# Mutating a nanobody against a Dyadobacter BrnT family toxin

The starting design is a nanobody that sits with CDR2 against the strands of a BrnT family toxin from Dyadobacter and CDR3 at the toxin's N terminus.

Target: MIEFEWDQNNIKHVCDDYPERGNTVFGVESVFYDPDFLVTSKRLIRGELRYYAVGVNSLEMVKAVVYTISGTKVRPISCWPANKQTKRYYYENRKN

Starting nanobody: EVQLVESGGGLVQAGGSLRLSCVASGITFENSLMAWYRQPPGNERDWVATIFKEATTYADSVKGRFTVSRDNAKNTLYLQMNSLEPEDTATYYCWDSYNKIWGQGTLVTVSS

The two are predicted to dock like this:
């Protein structure tokens, strides 16, 4: 079981500030369990390495995520619906 | 059941390099967060490095010197340790967050 780091700040940004995205803590976490989860890029932002990735949630919706690793915990930073190009990239590069 | 076995430890001179391996058996854990910890003699176990998919992060004391990686085809986690210092002397353990299990450890001794 993956351990996630959630606090008031990232719950607010990931889930609450964008209600149209329909994110829940469980829903966002489910993306990280996708066996075909693909890291697409990384960026160093003010000394913090952030990873951009694509995967499917528990409802089989393709999501883009931004996250970091804090010790041995995954910290979600953002989650939004993948656009058409990102979905194509995901399906073309998954192992199945 | 899942078992983690570390290897590659030994005696090395300061400034030298070692590559540790951790072979997982019993299951495929391609979505698991894996980590390296170390326990210096007489001290508590300290976090060293984490890998989750292609994402990695390191303790400040090892950044730029150590590299964690994995080979999913071999179910093996690696720790490449360069520019070793006597302070790196410890028993090194791999850890699997999915199953909450530890390996038995491999001893690294760095002499001056």
């Amino acid at each position: 079981m993956i351990e996630f780091e959630w606090d008031q700040n990232n719950i607010k940004h990931v889930c609450d500030d964008y209600p149209e995205r329909g994110n829940t803590v469980f829903g966002v976490e489910s993306v990280f369990y996708d066996p075909d989860f693909l890291v697409t890029s990384k960026r160093l932002i003010r000394g913090e390495l952030r990873y951009y990735a694509v995967g499917v949630n528990s409802l089989e919706m393709v999501k883009a995520v931004v996250y970091t690793i804090s010790g041995t915990k995954v910290r979600p930073i953002s989650c939004w619906p993948a656009n058409k190009q990102t979905k194509r990239y995901y399906y073309e590069n998954r192992k199945n | 059941e899942v078992q983690l076995v570390e290897s590659g430890g030994g005696l090395v001179q300061a400034g030298g390099s070692l590559r540790l391996s951790c072979v997982a058996s019993g299951i495929t854990f391609e979505n698991s967060l894996m980590a390296w910890y170390r326990q210096p003699p007489g001290n508590e176990r300290d976090w060293v490095a984490t890998i989750f998919k292609e994402a990695t992060t390191y303790a400040d004391s090892v950044k730029g010197r150590f590299t964690v990686s994995r080979d999913n085809a071999k179910n093996t986690l690696y720790l490449q340790m360069n520019s070793l210092e006597p302070e790196d002397t410890a028993t090194y353990y791999c850890w699997d967050s999915y199953n909450k299990i530890w390996g038995q450890g491999t001893l690294v001794t760095v002499s001056s």

Numbering is sequential along each chain, not by an antibody scheme. Every structure, gain, loss and tie here is computed rather than measured.

The binder's CDR2 covers target Ile2, Phe37, Val39, Tyr51, Tyr67, Ile69 and Val74. Binder Leu33, Tyr37, Trp47 and Trp95 gather around the target's Gly71–Thr72 loop, while CDR3 reaches target Met1 and Glu3.

## The CDR2 and CDR3 contacts

The variant with threonine 50 to leucine and tyrosine 98 to arginine is predicted to bind far worse than the start. No reliable pose emerges. Binder Thr50 touches target Ile69 and hydrogen-bonds to the Gly71 backbone, which leucine's side chain cannot do. Arginine might also disturb position 98's backbone bond to target Met1.

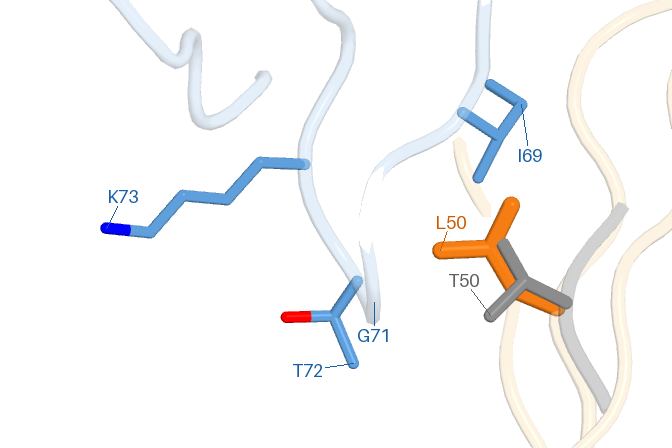
Threonine 50 to leucine near target Ile69 and Gly71, with the old side chain gray, the new one orange and target residues blue. These views use one predicted model apiece and draw its polar contacts as dashes; the text goes by what most predictions agree on, which may be fewer bonds.

With lysine 53 to histidine and threonine 57 to valine, the binder's predicted hold is about unchanged, so the start remains the running best. The new residues still meet target Phe37 and Ile69, respectively. Binder Glu30 gains a salt bridge to target Lys95, perhaps offsetting packing lost by binder Glu54 and Ala55.

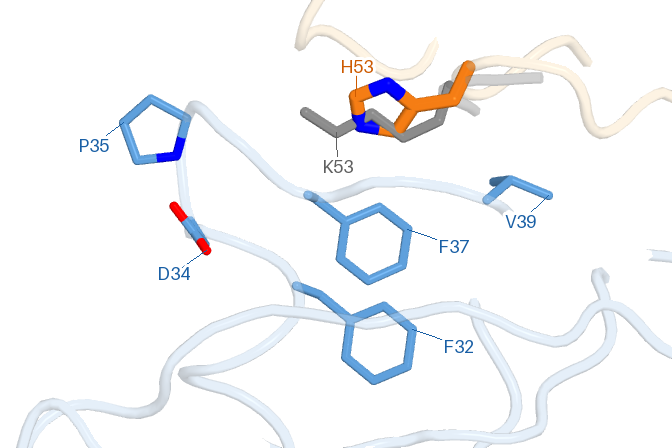
Lysine 53 to histidine near target Pro35 and Phe37.

Binding-wise, the variant with phenylalanine 52 to leucine and tyrosine 98 to asparagine is improved in the model, and becomes the running best. The smaller Leu52 keeps target Ile2 but gives up Ile69 and Val74, and Asn98 retains the backbone bond to Met1. Binder Lys53 and Ser97 gain hydrogen bonds to the backbones of target Pro35 and Met1, respectively, suggesting that less bulk lets the loops settle.

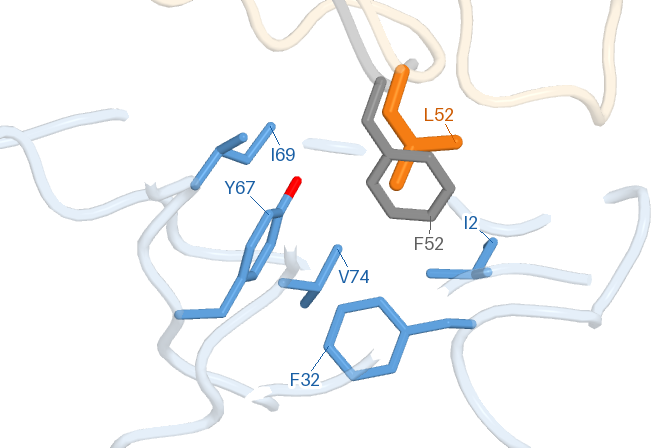
Phenylalanine 52 to leucine near target Ile2, Ile69 and Val74.

The complex carrying alanine 55 to valine and asparagine 98 to threonine is predicted to be less tight than the running best. Val55 trades target Tyr67 for Val39 and Ile69, and Thr98 still bonds to Met1. However, binder Thr56 loses its backbone bond to target Tyr51 and Thr50 leaves Ile69, possibly because valine's branch displaces CDR2.

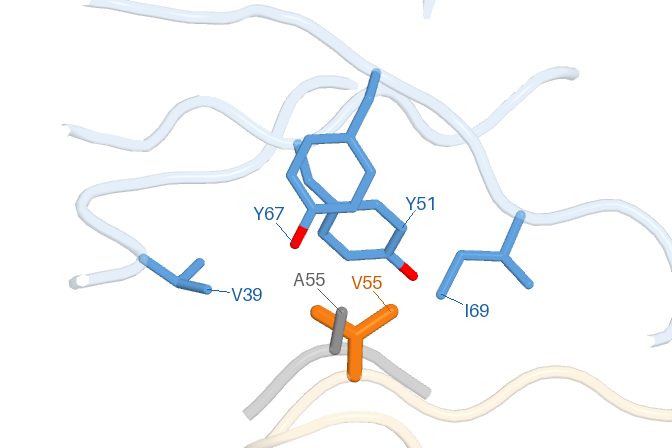
Alanine 55 to valine near target Val39, Tyr51, Tyr67 and Ile69.

The variant with threonine 56 to tyrosine and tryptophan 95 to leucine is expected to bind worse. Tyr56 keeps the bond to target Tyr51 and adds one to Lys42. Leu95, though, misses target Thr72, which the broad tryptophan ring reaches, and binder Ser97 loses its bond to Met1. Those losses may outweigh the gain.

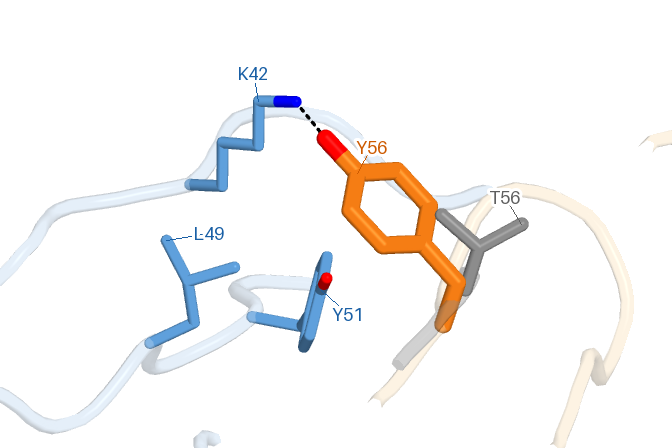
Threonine 56 to tyrosine near target Lys42 and Tyr51.

## CDR1 and the surrounding contacts

With leucine 33 to isoleucine and serine 97 to threonine, the predicted hold loosens sharply. The model cannot place this variant reliably. Binder Leu33 lies against target Ile2 and Thr72, and Ser97 bonds to Met1. Both replacements branch next to the backbone, which could crowd these contacts.

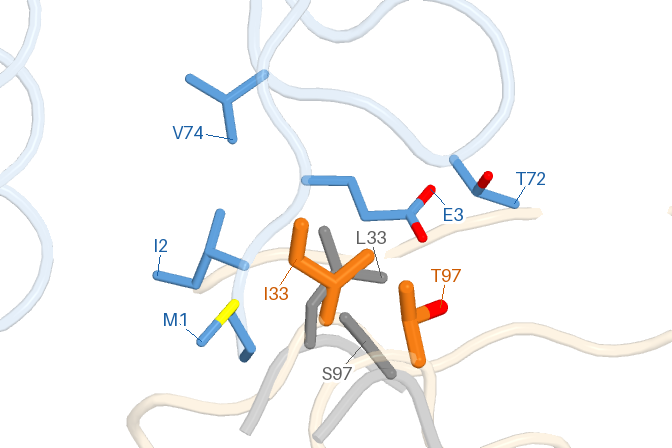
Leucine 33 to isoleucine and serine 97 to threonine near target Met1, Ile2 and Thr72.

Predicted binding is badly impaired by leucine 33 to lysine with threonine 57 to proline. Again there is no dependable pose. Lysine would bring charge against target Ile2, while proline could distort the binder backbone where Thr57 meets target Ile69. Either might be responsible.

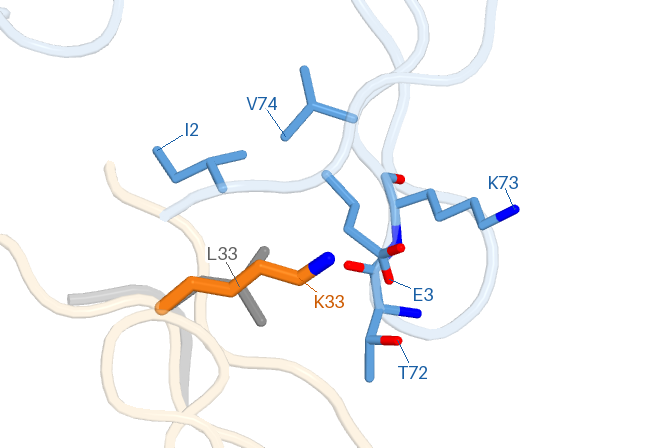
Leucine 33 to lysine, overlaid on the earlier design's pose, near target Ile2 and Thr72.

The complex with glutamate 30 to threonine and serine 97 to threonine is modelled as far weaker than the running best. Neutral Thr30 loses the salt bridge to target Lys95. Thr97 merely grazes target Met1, Glu3 and Thr72, without serine's backbone bond, and binder Trp95 leaves Thr72. New CDR2 contacts apparently fail to compensate.

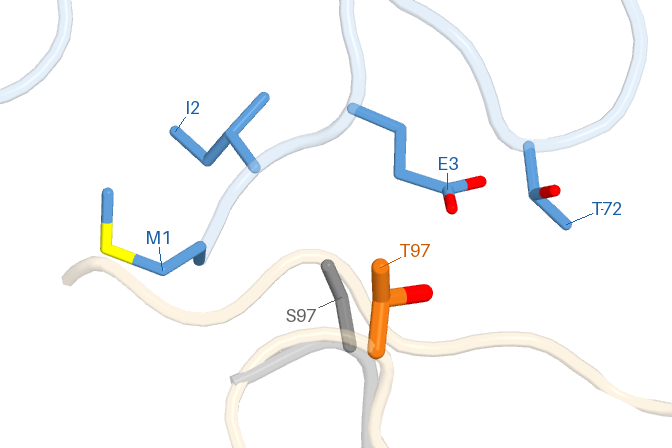
Serine 97 to threonine near target Met1, Glu3 and Thr72.

The variant with asparagine 31 to glycine and threonine 50 to valine is predicted to bind far worse. Its placement is uncertain. Binder Asn31 only brushes target Pro35, although glycine could loosen CDR1. Valine mimics threonine's shape without its hydroxyl, so this result and the earlier leucine both hint that the bond to target Gly71 matters.

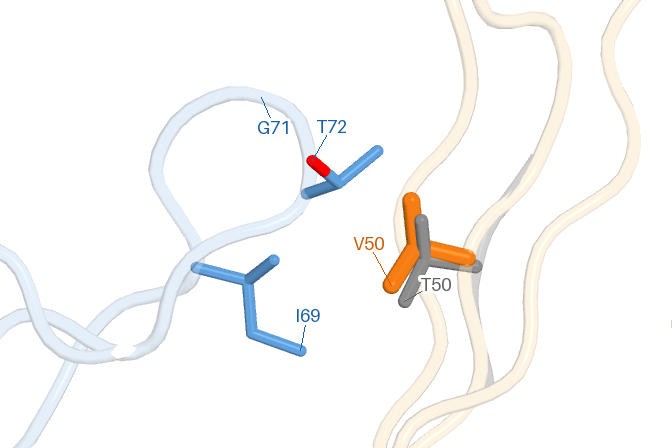
Threonine 50 to valine near target Ile69 and Gly71.

## CDR2 along the target's strands

With threonine 56 to glutamate and threonine 57 to valine, the predicted hold tightens, and both mutations join the running best. Glu56 preserves the backbone bond to target Tyr51, and nonpolar Val57 plausibly suits target Ile69. Binder Lys100 gains a bond to the target's Met1 backbone, but the unchanged local contacts do not explain the improvement.

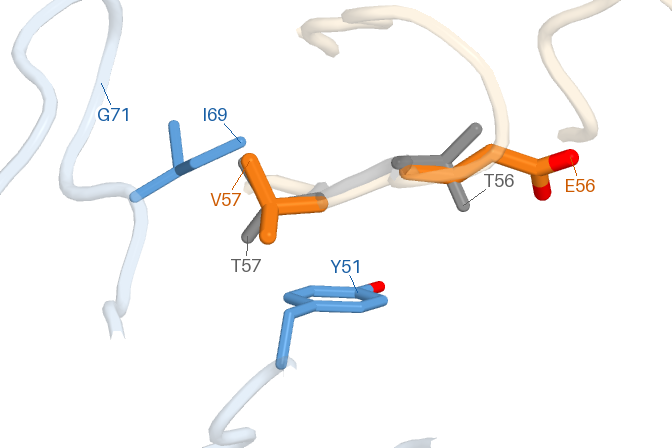
Threonine 56 to glutamate and threonine 57 to valine near target Tyr51 and Ile69.

Binding-wise, the variant with leucine 52 to isoleucine and valine 57 to leucine is severely impaired in the model. It finds no convincing pose to replace the old contacts with target Ile2 and Ile69. Both positions stay hydrophobic, so shape is the likelier problem.

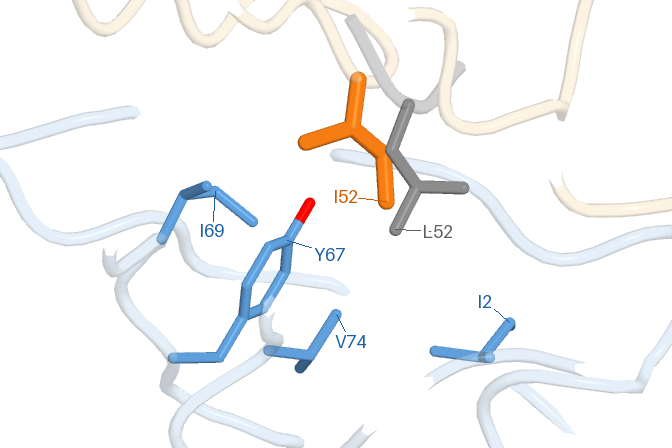
Leucine 52 to isoleucine near target Ile2 and Ile69.

The complex carrying glutamate 54 to tryptophan and alanine 55 to asparagine is expected to be much weaker than the running best. No clear arrangement emerges. Binder Glu54 rests on target Val39 and Ala55 on Tyr51, and enlarging both may overfill this space.

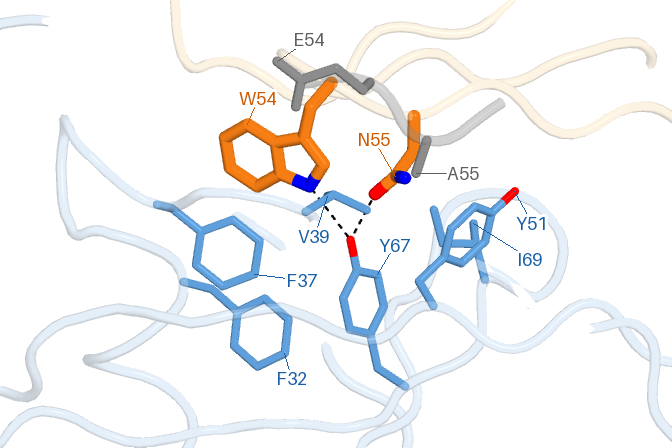
Glutamate 54 to tryptophan and alanine 55 to asparagine near target Val39 and Tyr51.

The variant with leucine 52 to phenylalanine and lysine 53 to glycine is predicted to bind far worse. It lacks a trustworthy pose. Phenylalanine fits the starting design, which casts suspicion on glycine: it removes the side chain that lies on target Phe37 and bonds to Pro35.

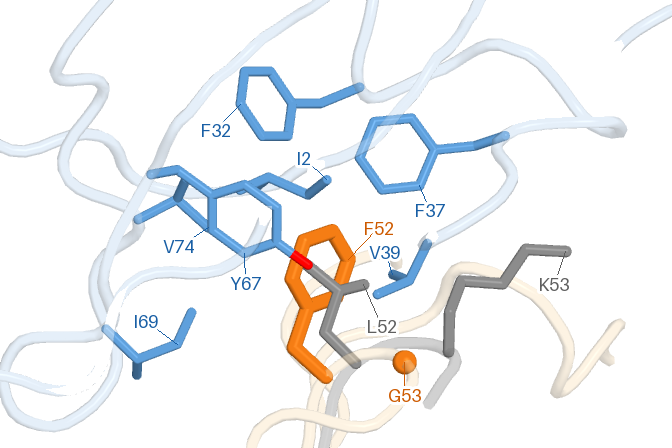
Leucine 52 to phenylalanine and lysine 53 to glycine near target Ile2 and Phe37.

## The target's N terminus and the flanking contacts

With phenylalanine 29 to isoleucine and serine 97 to glycine, the modelled hold tightens, and this becomes the running best. Neither residue at 29 steadily touches the target. Gly97 gives up the bond to target Met1, but binder Asn98 takes over from Leu52 against target Ile2, and binder Tyr37 gains a hydrogen bond to Thr72. Glycine may make room for this shift.

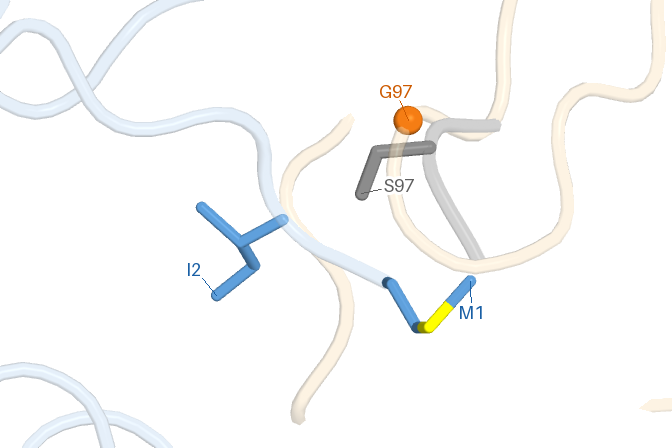
Serine 97 to glycine near target Met1 and Ile2.

Predicted binding is impaired by glutamate 56 to threonine with asparagine 98 to phenylalanine. The backbone bonds to target Tyr51 and Met1 survive, and Phe98 adds target Tyr33 to the Ile2 contact. The contacts do not explain the decline.

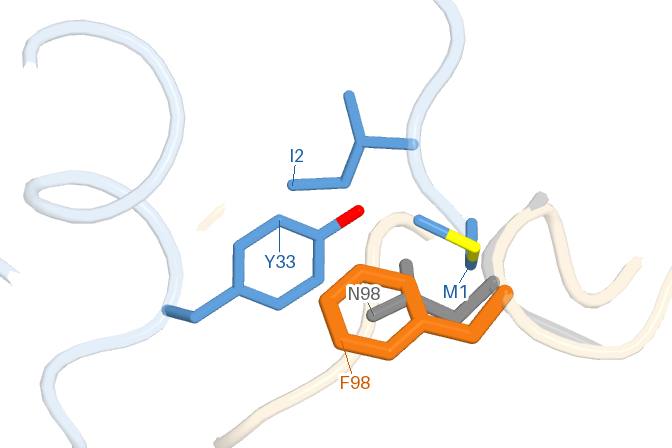
Asparagine 98 to phenylalanine near target Met1, Ile2 and Tyr33.

The complex with lysine 53 to arginine and asparagine 98 to tyrosine is computed to be less tight than the running best. Arg53 adds a bond to the target's Phe37 backbone, while Tyr98 swaps packing on target Ile2 for Met1 and Tyr33. Extra reach at these positions does not seem to help.

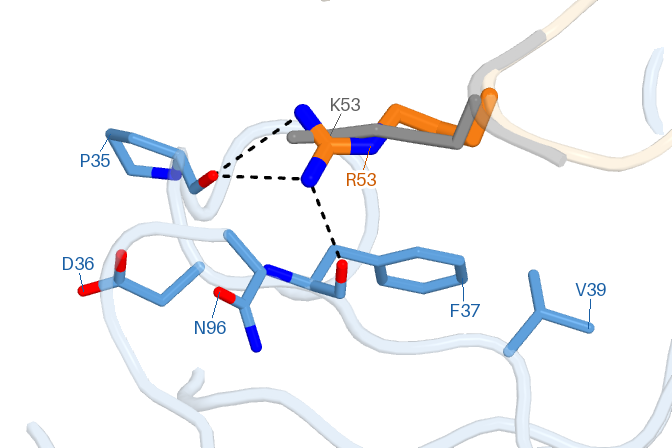
Lysine 53 to arginine near target Pro35 and Phe37.

The variant with asparagine 98 to glutamine and lysine 100 to threonine is predicted to bind far worse. Gln98 keeps the backbone bond to target Met1 but moves from Ile2 to Tyr33. Short, neutral Thr100 loses lysine's contacts with Met1 and acidic Glu3, a plausible part of the cost.

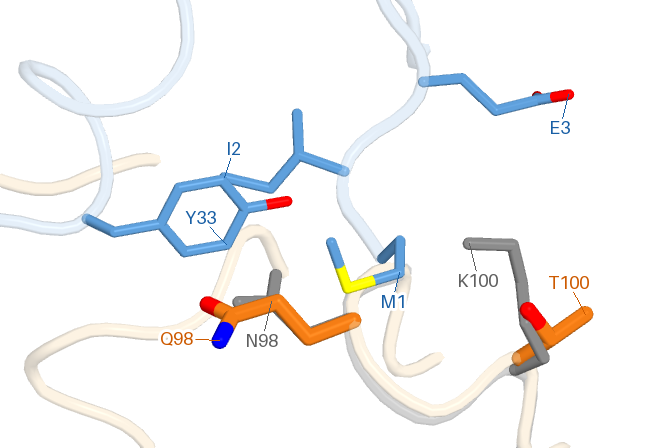
Asparagine 98 to glutamine and lysine 100 to threonine near target Met1, Ile2, Glu3 and Tyr33.

With glutamate 54 to phenylalanine and glycine 97 to glutamate, the predicted hold loosens greatly. The pose is unresolved. An aromatic ring may be too bulky beside target Val39, and glutamate adds size and charge where glycine just skims target Met1 and Ile2.

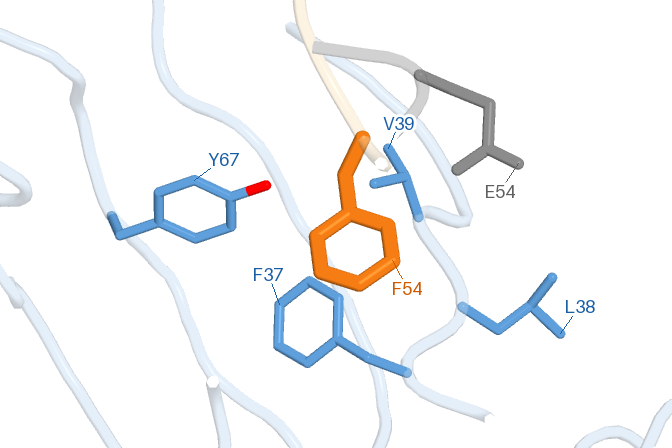
Glutamate 54 to phenylalanine, overlaid on the earlier design's pose, near target Phe37 and Val39.

Binding-wise, the variant with leucine 33 to glutamate and leucine 52 to phenylalanine is heavily impaired in the model. No credible pose appears. Glutamate would put charge against target Ile2 and Thr72, and phenylalanine adds bulk where leucine now only brushes target Ile69 and Val74.

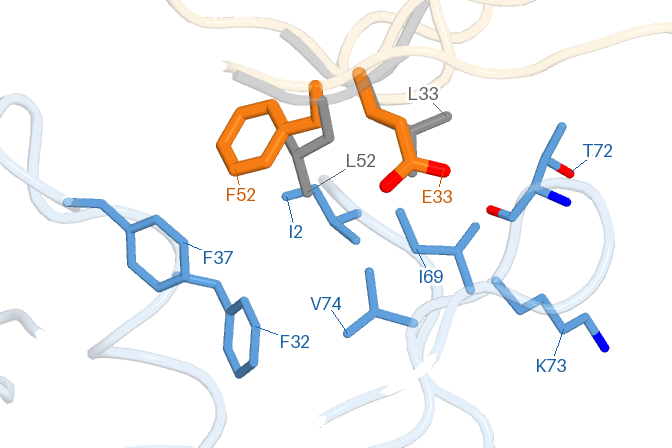
Leucine 33 to glutamate and leucine 52 to phenylalanine, overlaid on the earlier design's pose, near target Ile2, Ile69 and Thr72.

## The interface as a whole

The overall best carries Ile29, Leu52, Glu56, Val57, Gly97 and Asn98. It is predicted to bind far better than the start, with a confidently modelled interface.

Final nanobody: EVQLVESGGGLVQAGGSLRLSCVASGITIENSLMAWYRQPPGNERDWVATILKEAEVYADSVKGRFTVSRDNAKNTLYLQMNSLEPEDTATYYCWDGNNKIWGQGTLVTVSS

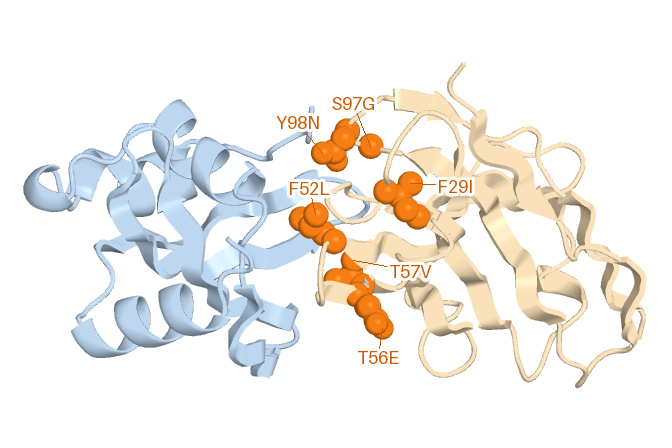
The final complex, with the target pale blue, the binder pale orange and side chains that differ from the start as orange spheres.

Because the mutations come in pairs, individual preferences are inferences. Around the target's Gly71–Thr72 loop, the predictions favor binder Leu33, the aromatic Tyr37, Trp47 and Trp95, and a small hydroxyl-bearing residue at 50.

Along the target's strands, they favor leucine at 52, lysine at 53 against Phe37, compact alanine at 55 and valine at 57 against Ile69, with glutamate at 56 keeping a backbone bond to Tyr51. At the target's N terminus, they favor glycine at 97 and asparagine at 98, backbone-bonded to Met1. Binder Lys100 and Glu30 supply complementary charges for target Glu3 and Lys95.

The predictions argue against charge at binder position 33, losing the hydroxyl at 50, aromatics at 54 or 98, and anything larger than alanine at 55 or serine at 97. On this target, close fit and preserved backbone hydrogen bonds appear to count for more than added contact.